# Substitutions in a minibinder against an Oceanimonas ATP-dependent Zn protease

The starting design was a 92-residue minibinder whose third and fourth helices lay against an ATP-dependent Zn protease from Oceanimonas, or possibly one domain of it. All structures were computer models, and effects on binding were predicted from them rather than measured.

Target sequence: MGRVEWLWLPALEDSVKARIDSGAKTSSMSATDIIEFEREGEAWIRFRFRHDNHLAQLEAPLSRYVRIRQANSKKADRRPVVLLPVRVGDLEKNVEFTLKDRTRMLYPVLLGREFMSDDVLIDPSRLFVQPKFKP

Starting design: MRRMERFVRALRRSDLSEEKRRAVFRALEKIADNARTYDDVLDGIYFIAGILEGNEELLFELSDAQEAFYENEKSRRAVRRFKRVLRRLINQ

Backbone model:
């Protein structure tokens, strides 16, 4: 697996570029317009995800909230962590993503060490080692 | 800021056409001279990414610098520091 890979998101029915970030423990995903709602007694998050030139709407089960410490921040902020199925090459996993606004960022998704645990070898000198999934 | 230094070094050593390399340096200069807000810096970097479309190696290095800037406090001080470093790197 290289330092950038195609991440297939069943919820989006498309692939996005993901930065493979061994310096981050948790994965993160771009999100705006975040709304918590209930589905069949379970907490869910609805959010917007910029994909190419469009804002897609995604929904995912809420796993938890995490507190975010900002440098010199006066207030603690909290961000939802959601669970989404993903695929990179032949690897299929359910991954927890901290949601934050990454709409101006070059990569909408960062995959952290929790994604990599147990099954992933990273070659930081390479890009797009895994094939783009085509359903 | 060390990551922006790495990006500029990669840019100079790249196999980009001279036209594209100059366009990126002009865009970096516009950030250094004109950016006033945190969002101006992010928008300027995003514009540069458009010039570098198809060059994933440079895009990754640019992303690394962008992530480092994004981790900073959203403040005018962070913007001024970024501009100062950038101006120094452009003039090397």
């Amino acid at each position: 697996m290289g330092r950038v890979e195609w991440l297939w998101l069943p919820a989006l029915e498309d692939s996005v570029k993901a930065r493979i970030d061994s310096g981050a423990k948790t994965s993160s995903m771009s999100a705006t317009d975040i709304i918590e709602f209930e589905r069949e007694g379970e907490a869910w998050i609805r959010f917007r995800f910029r994909h190419d030139n469009h804002l897609a709407q995604l929904e995912a089960p809420l796993s938890r909230y995490v507190r975010i410490r900002q440098a010199n921040s006066k207030k603690a902020d909290r961000r939802p962590v959601v669970l989404l199925p993903v695929r990179v090459g032949d690897l299929e996993k359910n991954v927890e993503f901290t949601l934050k606004d990454r709409t101006r960022m070059l990569y909408p998704v960062l995959l952290g060490r929790e994604f990599m645990s147990d099954d992933v070898l990273i070659d930081p000198s390479r890009l797009f080692v895994q094939p783009k999934f085509k359903p | 800021m060390r990551r922006m230094e790495r990006f500029v070094r990669a840019l100079r050593r790249s196999d980009l056409s001279e036209e594209k390399r100059r366009a990126v340096f002009r865009a970096l200069e516009k950030i250094a001279d004109n950016a006033r807000t945190y969002d101006d810096v992010l928008d300027g970097i995003y514009f540069i990414a458009g010039i570098l479309e198809g060059n994933e190696e440079l895009l990754f290095e640019l992303s690394d610098a962008q992530e480092a800037f994004y981790e900073n406090e959203k403040s005018r001080r962070a913007v001024r520091r970024f501009k100062r470093v950038l101006r120094r790197l452009i003039n090397q």

On the binder's helix 3, Asp39, Leu42, Asp43 and Tyr46 gathered around Arg104 in a target loop, and Ala49 touched target Leu106. Near one end of helix 4, binder Glu56, Glu57 and Phe60 met a patch that included target Arg3, Lys17 and Leu127. Further along, binder Ser63 and Asp64 engaged Arg19 on a target strand, while binder Leu62, Gln66, Glu67 and Tyr70 followed the target from Asp101 to Leu106.

Each candidate was made from the best design so far, called the parent, and compared with it.

## 1. Positions 64 and 73

The first candidate had histidine in place of Asp64, which formed a salt bridge with target Arg19, and leucine in place of Glu73, a loop residue resting against target Asn72. The pair was predicted to diminish binding and was dropped.

His64 still touched Arg19, but the salt bridge and binder Ser63's hydrogen bond to that arginine were gone. Leu73 found no lasting partner. A new salt bridge from binder Glu71 to target Lys100 apparently did not compensate.

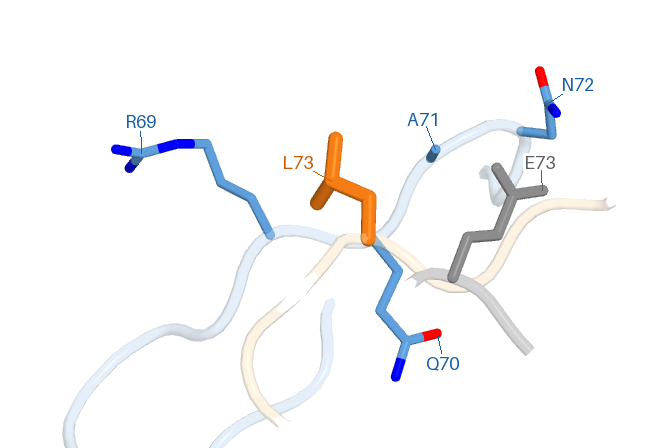
Leucine (orange) in place of Glu73 (gray), with target residues Arg69 to Asn72 in blue. Here and below, any dashes link polar atoms that lie close in one sampled model; some don't hold up in repeat predictions, and the text doesn't count them.

## 2. Positions 42 and 67

Tyrosine went in place of Leu42, which lay against target Arg104, and histidine in place of Glu67, which paired with target Arg102 and touched Met105. Predicted binding diminished, so the parent stayed.

Tyr42 and His67 still touched Arg104 and Met105 respectively, but the Arg102 salt bridge disappeared. Binder Tyr46 also left Arg104, and binder Tyr70 lost its hydrogen bond to the target backbone. The missing charge, the added bulk or both may have been responsible.

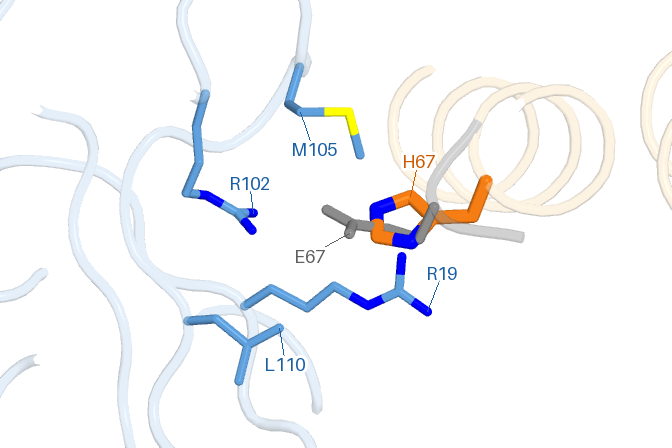
Histidine in place of Glu67, with target Arg19, Arg102, Met105 and Leu110.

## 3. Positions 43 and 67

This candidate carried leucine in place of both Asp43 and Glu67, the salt-bridge partners of target Arg104 and Arg102. It was predicted to diminish binding and was set aside.

Leu43 lay against Arg104, and Leu67 against target Arg19 and Met105. Nonpolar contact seemed a poor exchange for charge pairing on this arginine-rich surface, although the cost could not be divided between the substitutions.

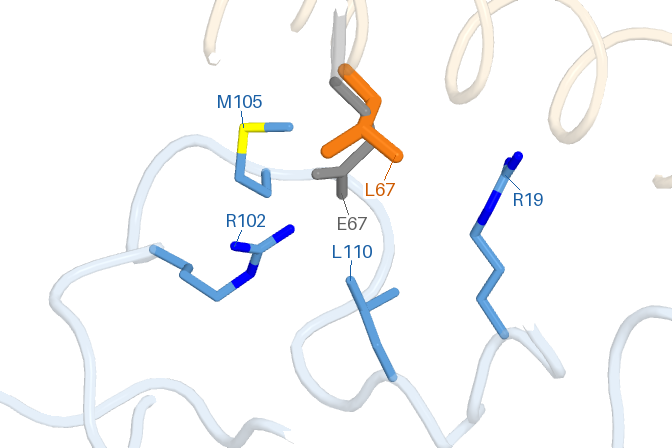
Leucine in place of Glu67, beside target Arg19, Arg102 and Met105.

## 4. Position 62

Methionine was tried in place of Leu62, a helix 4 residue touching target Leu106. Predicted binding hardly changed, and leucine was retained.

Met62 made the same contact, suggesting that either of these similarly sized hydrophobic side chains could cover the target leucine.

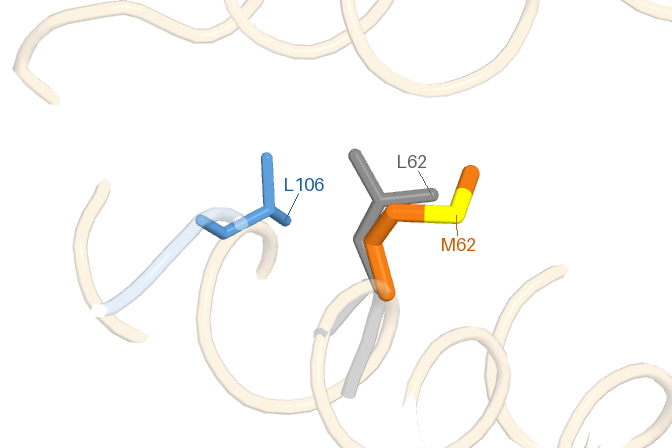
Methionine in place of Leu62, with target Leu106.

## 5. Positions 56 and 73

Methionine in place of Glu56 accompanied leucine in place of Glu73, the neighbour of target Asn72. Glu56 had nestled against target Lys17, Leu127 and Phe128, forming a salt bridge with the lysine and a hydrogen bond to target Tyr107. The combination was predicted to diminish binding greatly and was discarded.

Met56 kept only the contacts with Leu127 and Phe128, and Leu73 had no stable contact. Binder Asp39 and Tyr46 also lost their packing against target Arg104. Removing Glu56's polar bonds was a plausible cause, though that substitution was never tested alone.

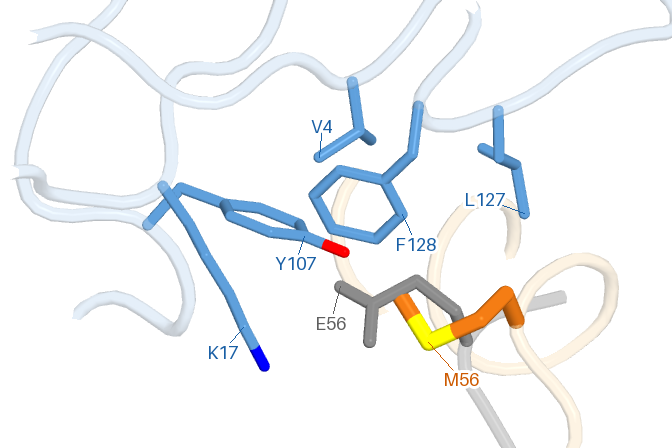
Methionine in place of Glu56, among target Lys17, Tyr107, Leu127 and Phe128.

## 6. Positions 66 and 70

Here leucine stood in place of Gln66 and serine in place of Tyr70. Both original residues touched target Met105 and hydrogen-bonded to the target backbone, Gln66 at Arg104 and Leu106, and Tyr70 at Asp101. The prediction was diminished binding, and neither was kept.

Both new residues touched Met105, and Leu66 also Leu106, but those backbone bonds vanished, as did binder Glu56's contacts with target Tyr107 and Leu127. Leucine lacks glutamine's hydrogen-bonding amide, which probably mattered against the exposed loop backbone.

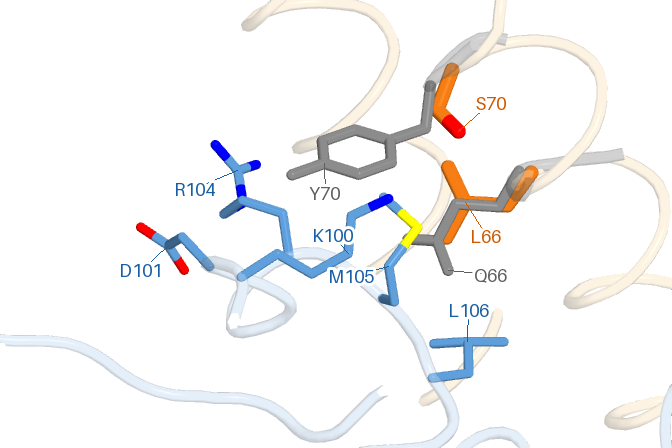
Leucine in place of Gln66 and serine in place of Tyr70, with target Asp101, Arg104, Met105 and Leu106.

## 7. Position 63

Glutamate was put in place of Ser63, which hydrogen-bonded to target Arg19 and sat against target Leu106 and Tyr107. This was predicted to diminish binding, so serine stayed.

Glu63 preserved the packing and formed salt bridges with target Arg19 and Arg102, so the contacts did not explain the result. Fitting a larger, charged group into a partly enclosed site may have cost more than the bridges returned.

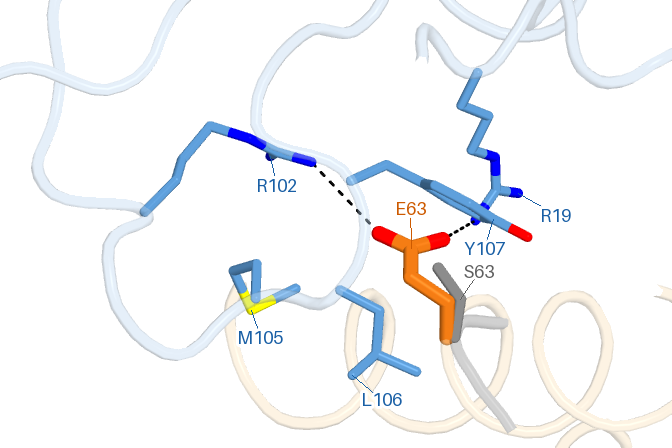
Glutamate in place of Ser63, with target Arg19, Arg102, Leu106 and Tyr107.

## 8. Position 67

The sole substitution was tyrosine in place of Glu67, the residue contacting target Arg102 and Met105. Modelled binding diminished, and the parent was unchanged.

Tyr67 lay against Met105 but could not form the Arg102 salt bridge. That loss was the likely cause, even though binder Glu71 gained a bridge to target Lys100.

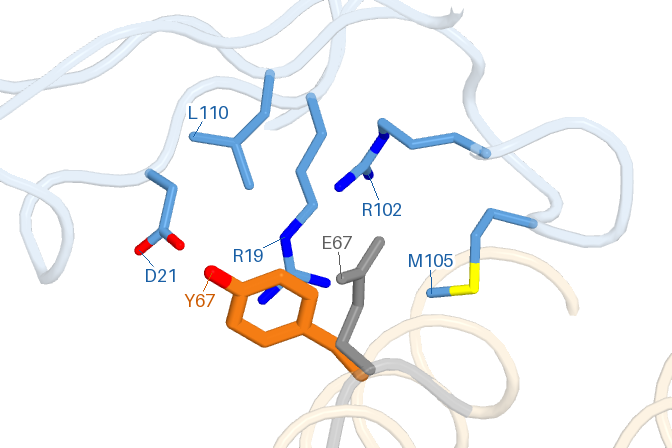
Tyrosine in place of Glu67, near target Arg19, Asp21, Arg102 and Met105.

## 9. Positions 43 and 70

Histidine in place of Asp43, a salt-bridge partner of target Arg104, came with asparagine in place of Tyr70, which contacted target Met105 and the Asp101 backbone. Binding was predicted to stay about level, and the pair was not adopted.

His43 only grazed Arg104, while Asn70 touched Met105 without the backbone bond. Either the lost bonds mattered little, or a smaller residue at 70 offset a cost at 43.

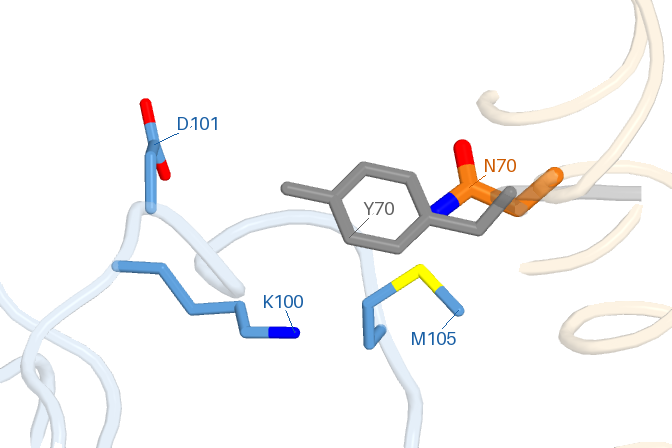
Asparagine in place of Tyr70, with target Lys100, Asp101 and Met105.

## 10. Position 67

Aspartate in place of Glu67 shortened the acid that reached target Arg102 and Met105. The substitution was predicted to diminish binding and went no further.

Asp67 formed salt bridges with target Arg19 and Arg102 but no longer touched Met105. Charge alone thus seemed insufficient. Glutamate, longer by a methylene group, was the only residue tried here that supplied both charge pairing and contact with the methionine.

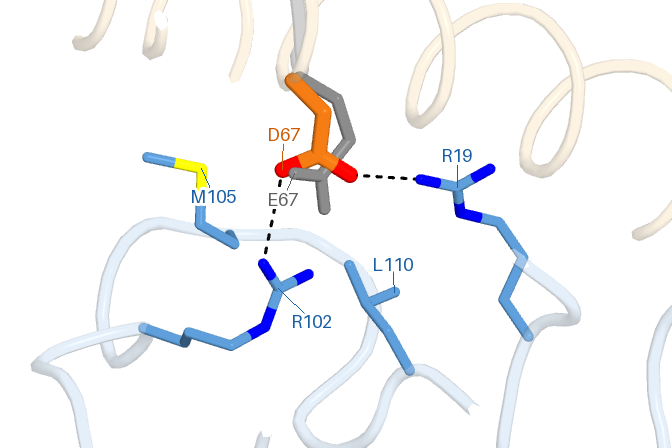
Aspartate in place of Glu67, with target Arg19, Arg102 and Met105.

## 11. Position 46

Phenylalanine in place of Tyr46 removed the hydroxyl from a ring lying against target Arg104. No appreciable change in binding was predicted, and the parent kept tyrosine.

Phe46 held the Arg104 contact and also reached target Leu106, suggesting that the hydroxyl contributed little.

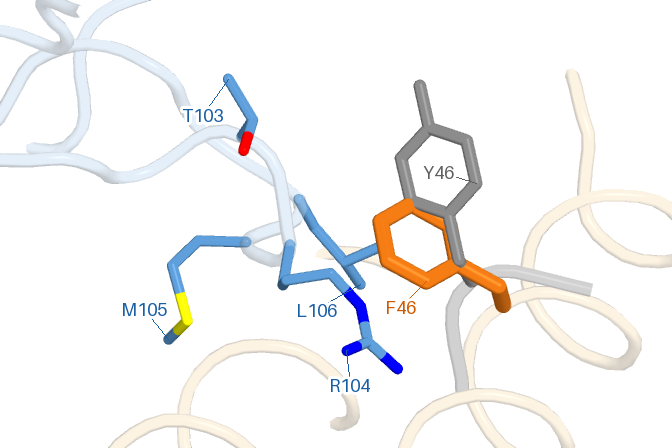
Phenylalanine in place of Tyr46, beside target Thr103 to Leu106.

## 12. Position 70

Alanine was introduced in place of Tyr70, which touched target Met105 and hydrogen-bonded to the backbone of target Asp101. It was predicted to boost binding, and this candidate became the parent.

Ala70 kept the Met105 contact and gave up the hydrogen bond, so no new contact explained the gain. Alanine favors helices and may have fitted more easily than the bulky ring. The earlier serine and asparagine are poorer helix formers, and their effects were mixed with those of other substitutions.

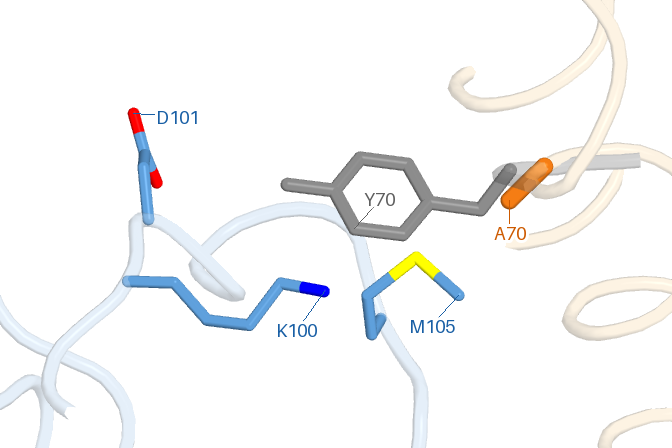
Alanine in place of Tyr70, with target Lys100, Asp101 and Met105.

## 13. Positions 57 and 63

This candidate had tyrosine in place of Glu57 and alanine in place of Ser63. In the new parent, Glu57 paired with target Arg3 and touched target Leu127, while Ser63 hydrogen-bonded to target Arg19. Together they were predicted to diminish binding, and both substitutions were dropped.

Tyr57 kept the Leu127 contact, and binder Glu61 took over the Arg3 salt bridge. Ala63 still met target Leu106 and Tyr107 but lacked the hydrogen bond, a possible source of the decline.

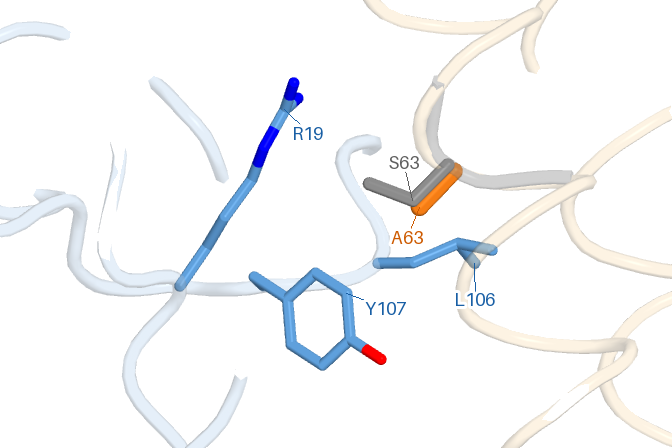
Alanine in place of Ser63, with target Arg19, Leu106 and Tyr107.

## 14. Position 63

Alanine in place of Ser63, the hydrogen-bond partner of target Arg19, was next tested alone. Predicted binding diminished, and serine remained.

Packing against target Leu106 and Tyr107 survived, pointing to the lost hydroxyl, which could also account for the previous result. Since glutamate had fared poorly too, the site appeared to favor a side chain both small and able to hydrogen-bond.

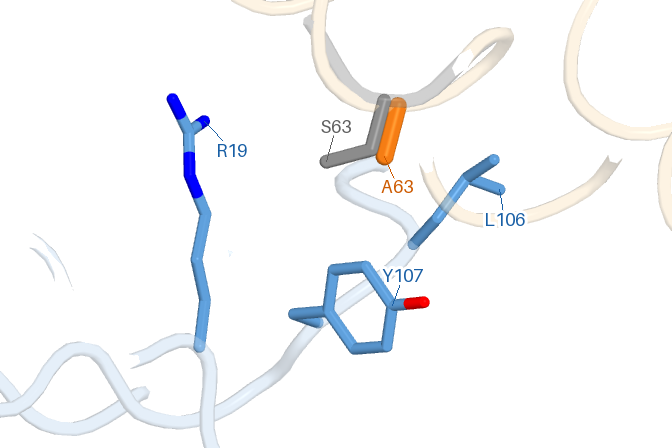
Target Arg19, Leu106 and Tyr107 around alanine in place of binder Ser63.

## 15. Position 57

Tryptophan went in place of Glu57, which contacted target Arg3 and Leu127. Computed binding was much the same, so the parent stood.

Trp57 spread across target Ser125, Arg126 and Leu127 and gave up the Arg3 salt bridge. The exchange may have been even, or this position may have contributed little.

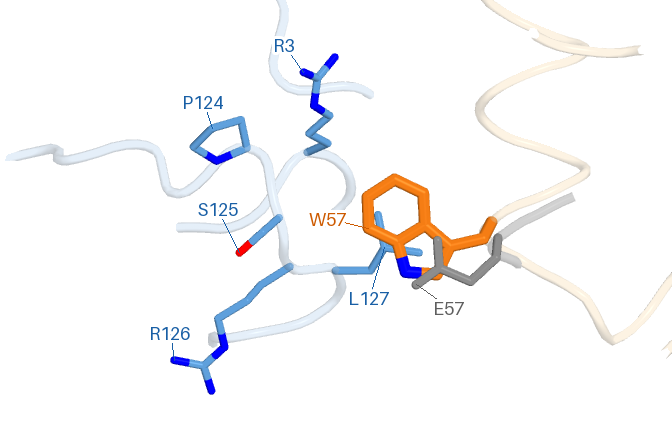
Tryptophan in place of Glu57, with target Arg3 and Pro124 to Leu127.

## 16. Positions 46 and 59

Arginine in place of Tyr46, which rested on target Arg104, was combined with isoleucine in place of Leu59, which only brushed target Leu106 and Tyr107. The pair was predicted to boost binding and joined Ala70 in the parent.

Arg46 lay against Arg104 and Leu106, and Ile59 settled against Tyr107. Binder Leu42 gained contact with target Met105, and binder Ile45 with Leu106. Closer packing probably helped, with arginine's long hydrocarbon stem serving much as the aromatic rings had, despite the nearby positive charge. Neither substitution could be credited separately.

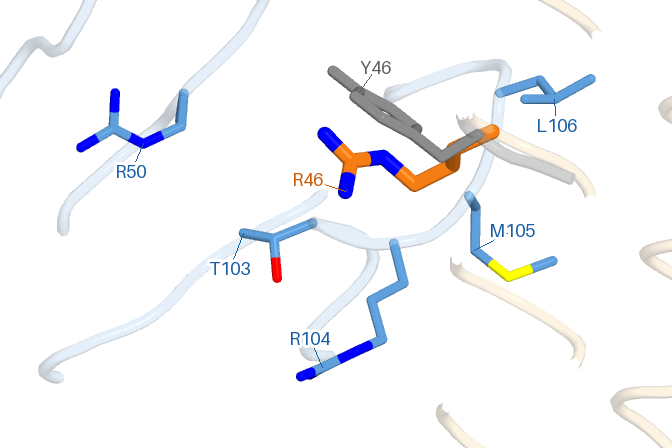
Arginine in place of Tyr46, with target Arg50 and Thr103 to Leu106.

## 17. Position 60

Alanine in place of Phe60 removed a ring that covered target Arg3, Val4 and Arg19. Predicted binding held roughly steady, and phenylalanine was kept.

Ala60 made a backbone hydrogen bond to Arg3, which also paired with binder Glu61 and Asp64. These gains may have balanced the lost packing, binder Glu56's lost bond to target Tyr107, and possible repulsion between binder Arg6 and target Arg3.

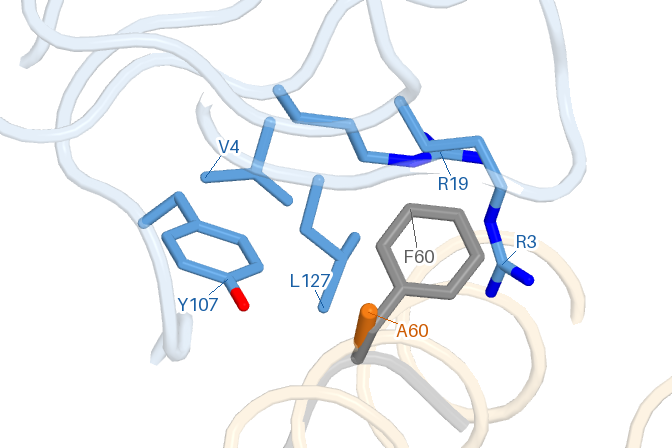
Alanine in place of Phe60, with target Arg3, Val4 and Arg19.

## 18. Position 57

Tyrosine was tried alone in place of Glu57, which in this parent touched target Leu127. It left predicted binding essentially unchanged and was not carried forward.

Tyr57 made only glancing contact with target Arg3 and Leu127, while binder Glu61 paired with Arg3. As with tryptophan, the position seemed tolerant.

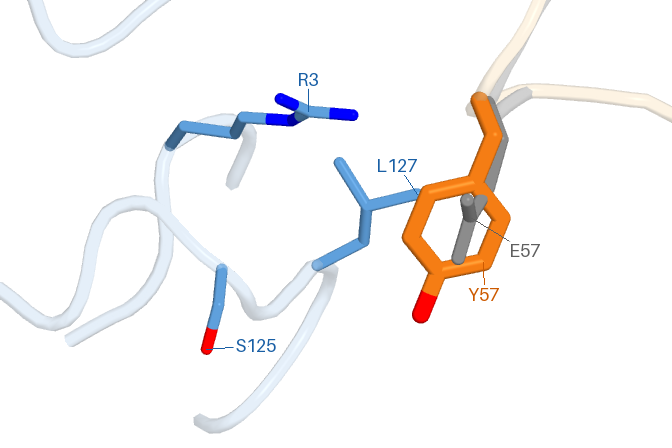
Tyrosine in place of Glu57, with target Arg3, Ser125 and Leu127.

## The final design and what the target favored

The best design was candidate 16: MRRMERFVRALRRSDLSEEKRRAVFRALEKIADNARTYDDVLDGIRFIAGILEGNEELIFELSDAQEAFAENEKSRRAVRRFKRVLRRLINQ

It carried arginine in place of Tyr46, isoleucine in place of Leu59 and alanine in place of Tyr70. Together these were predicted to boost binding greatly over the starting design, and the interface was modelled with confidence.

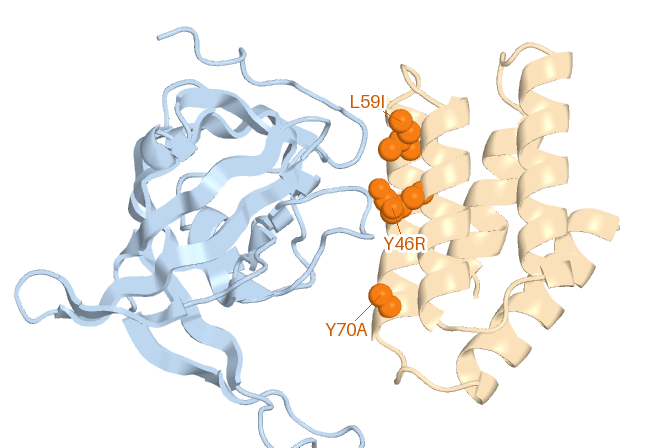
The final complex, with the target pale blue, the binder pale orange and the side chains that differ from the start as orange spheres.

The predictions favored a binder that met the target's basic residues with polar side chains of suitable length. On helix 4, that meant glutamate at 67, reaching both target Arg102 and Met105, and a small hydroxyl-bearing serine at 63 for target Arg19. Paired substitutions gave less direct support for glutamate at 56 by target Lys17 and Tyr107, aspartate at 64 by Arg19, and glutamine at 66 along the target's loop backbone. On helix 3, Asp39 and Asp43 paired with target Arg104, though their individual worth was not established.

Around these residues, the predictions favored alanine at 70 and the combination of arginine at 46 and isoleucine at 59, packed along the target loop from Arg104 to Tyr107. Binder positions 57, 60 and 62 accepted the single substitutions tried without clear gain. The changes to avoid were trading the central polar bonds for hydrophobic contact, and adding salt bridges with an acid that appeared too large at 63 or too short at 67.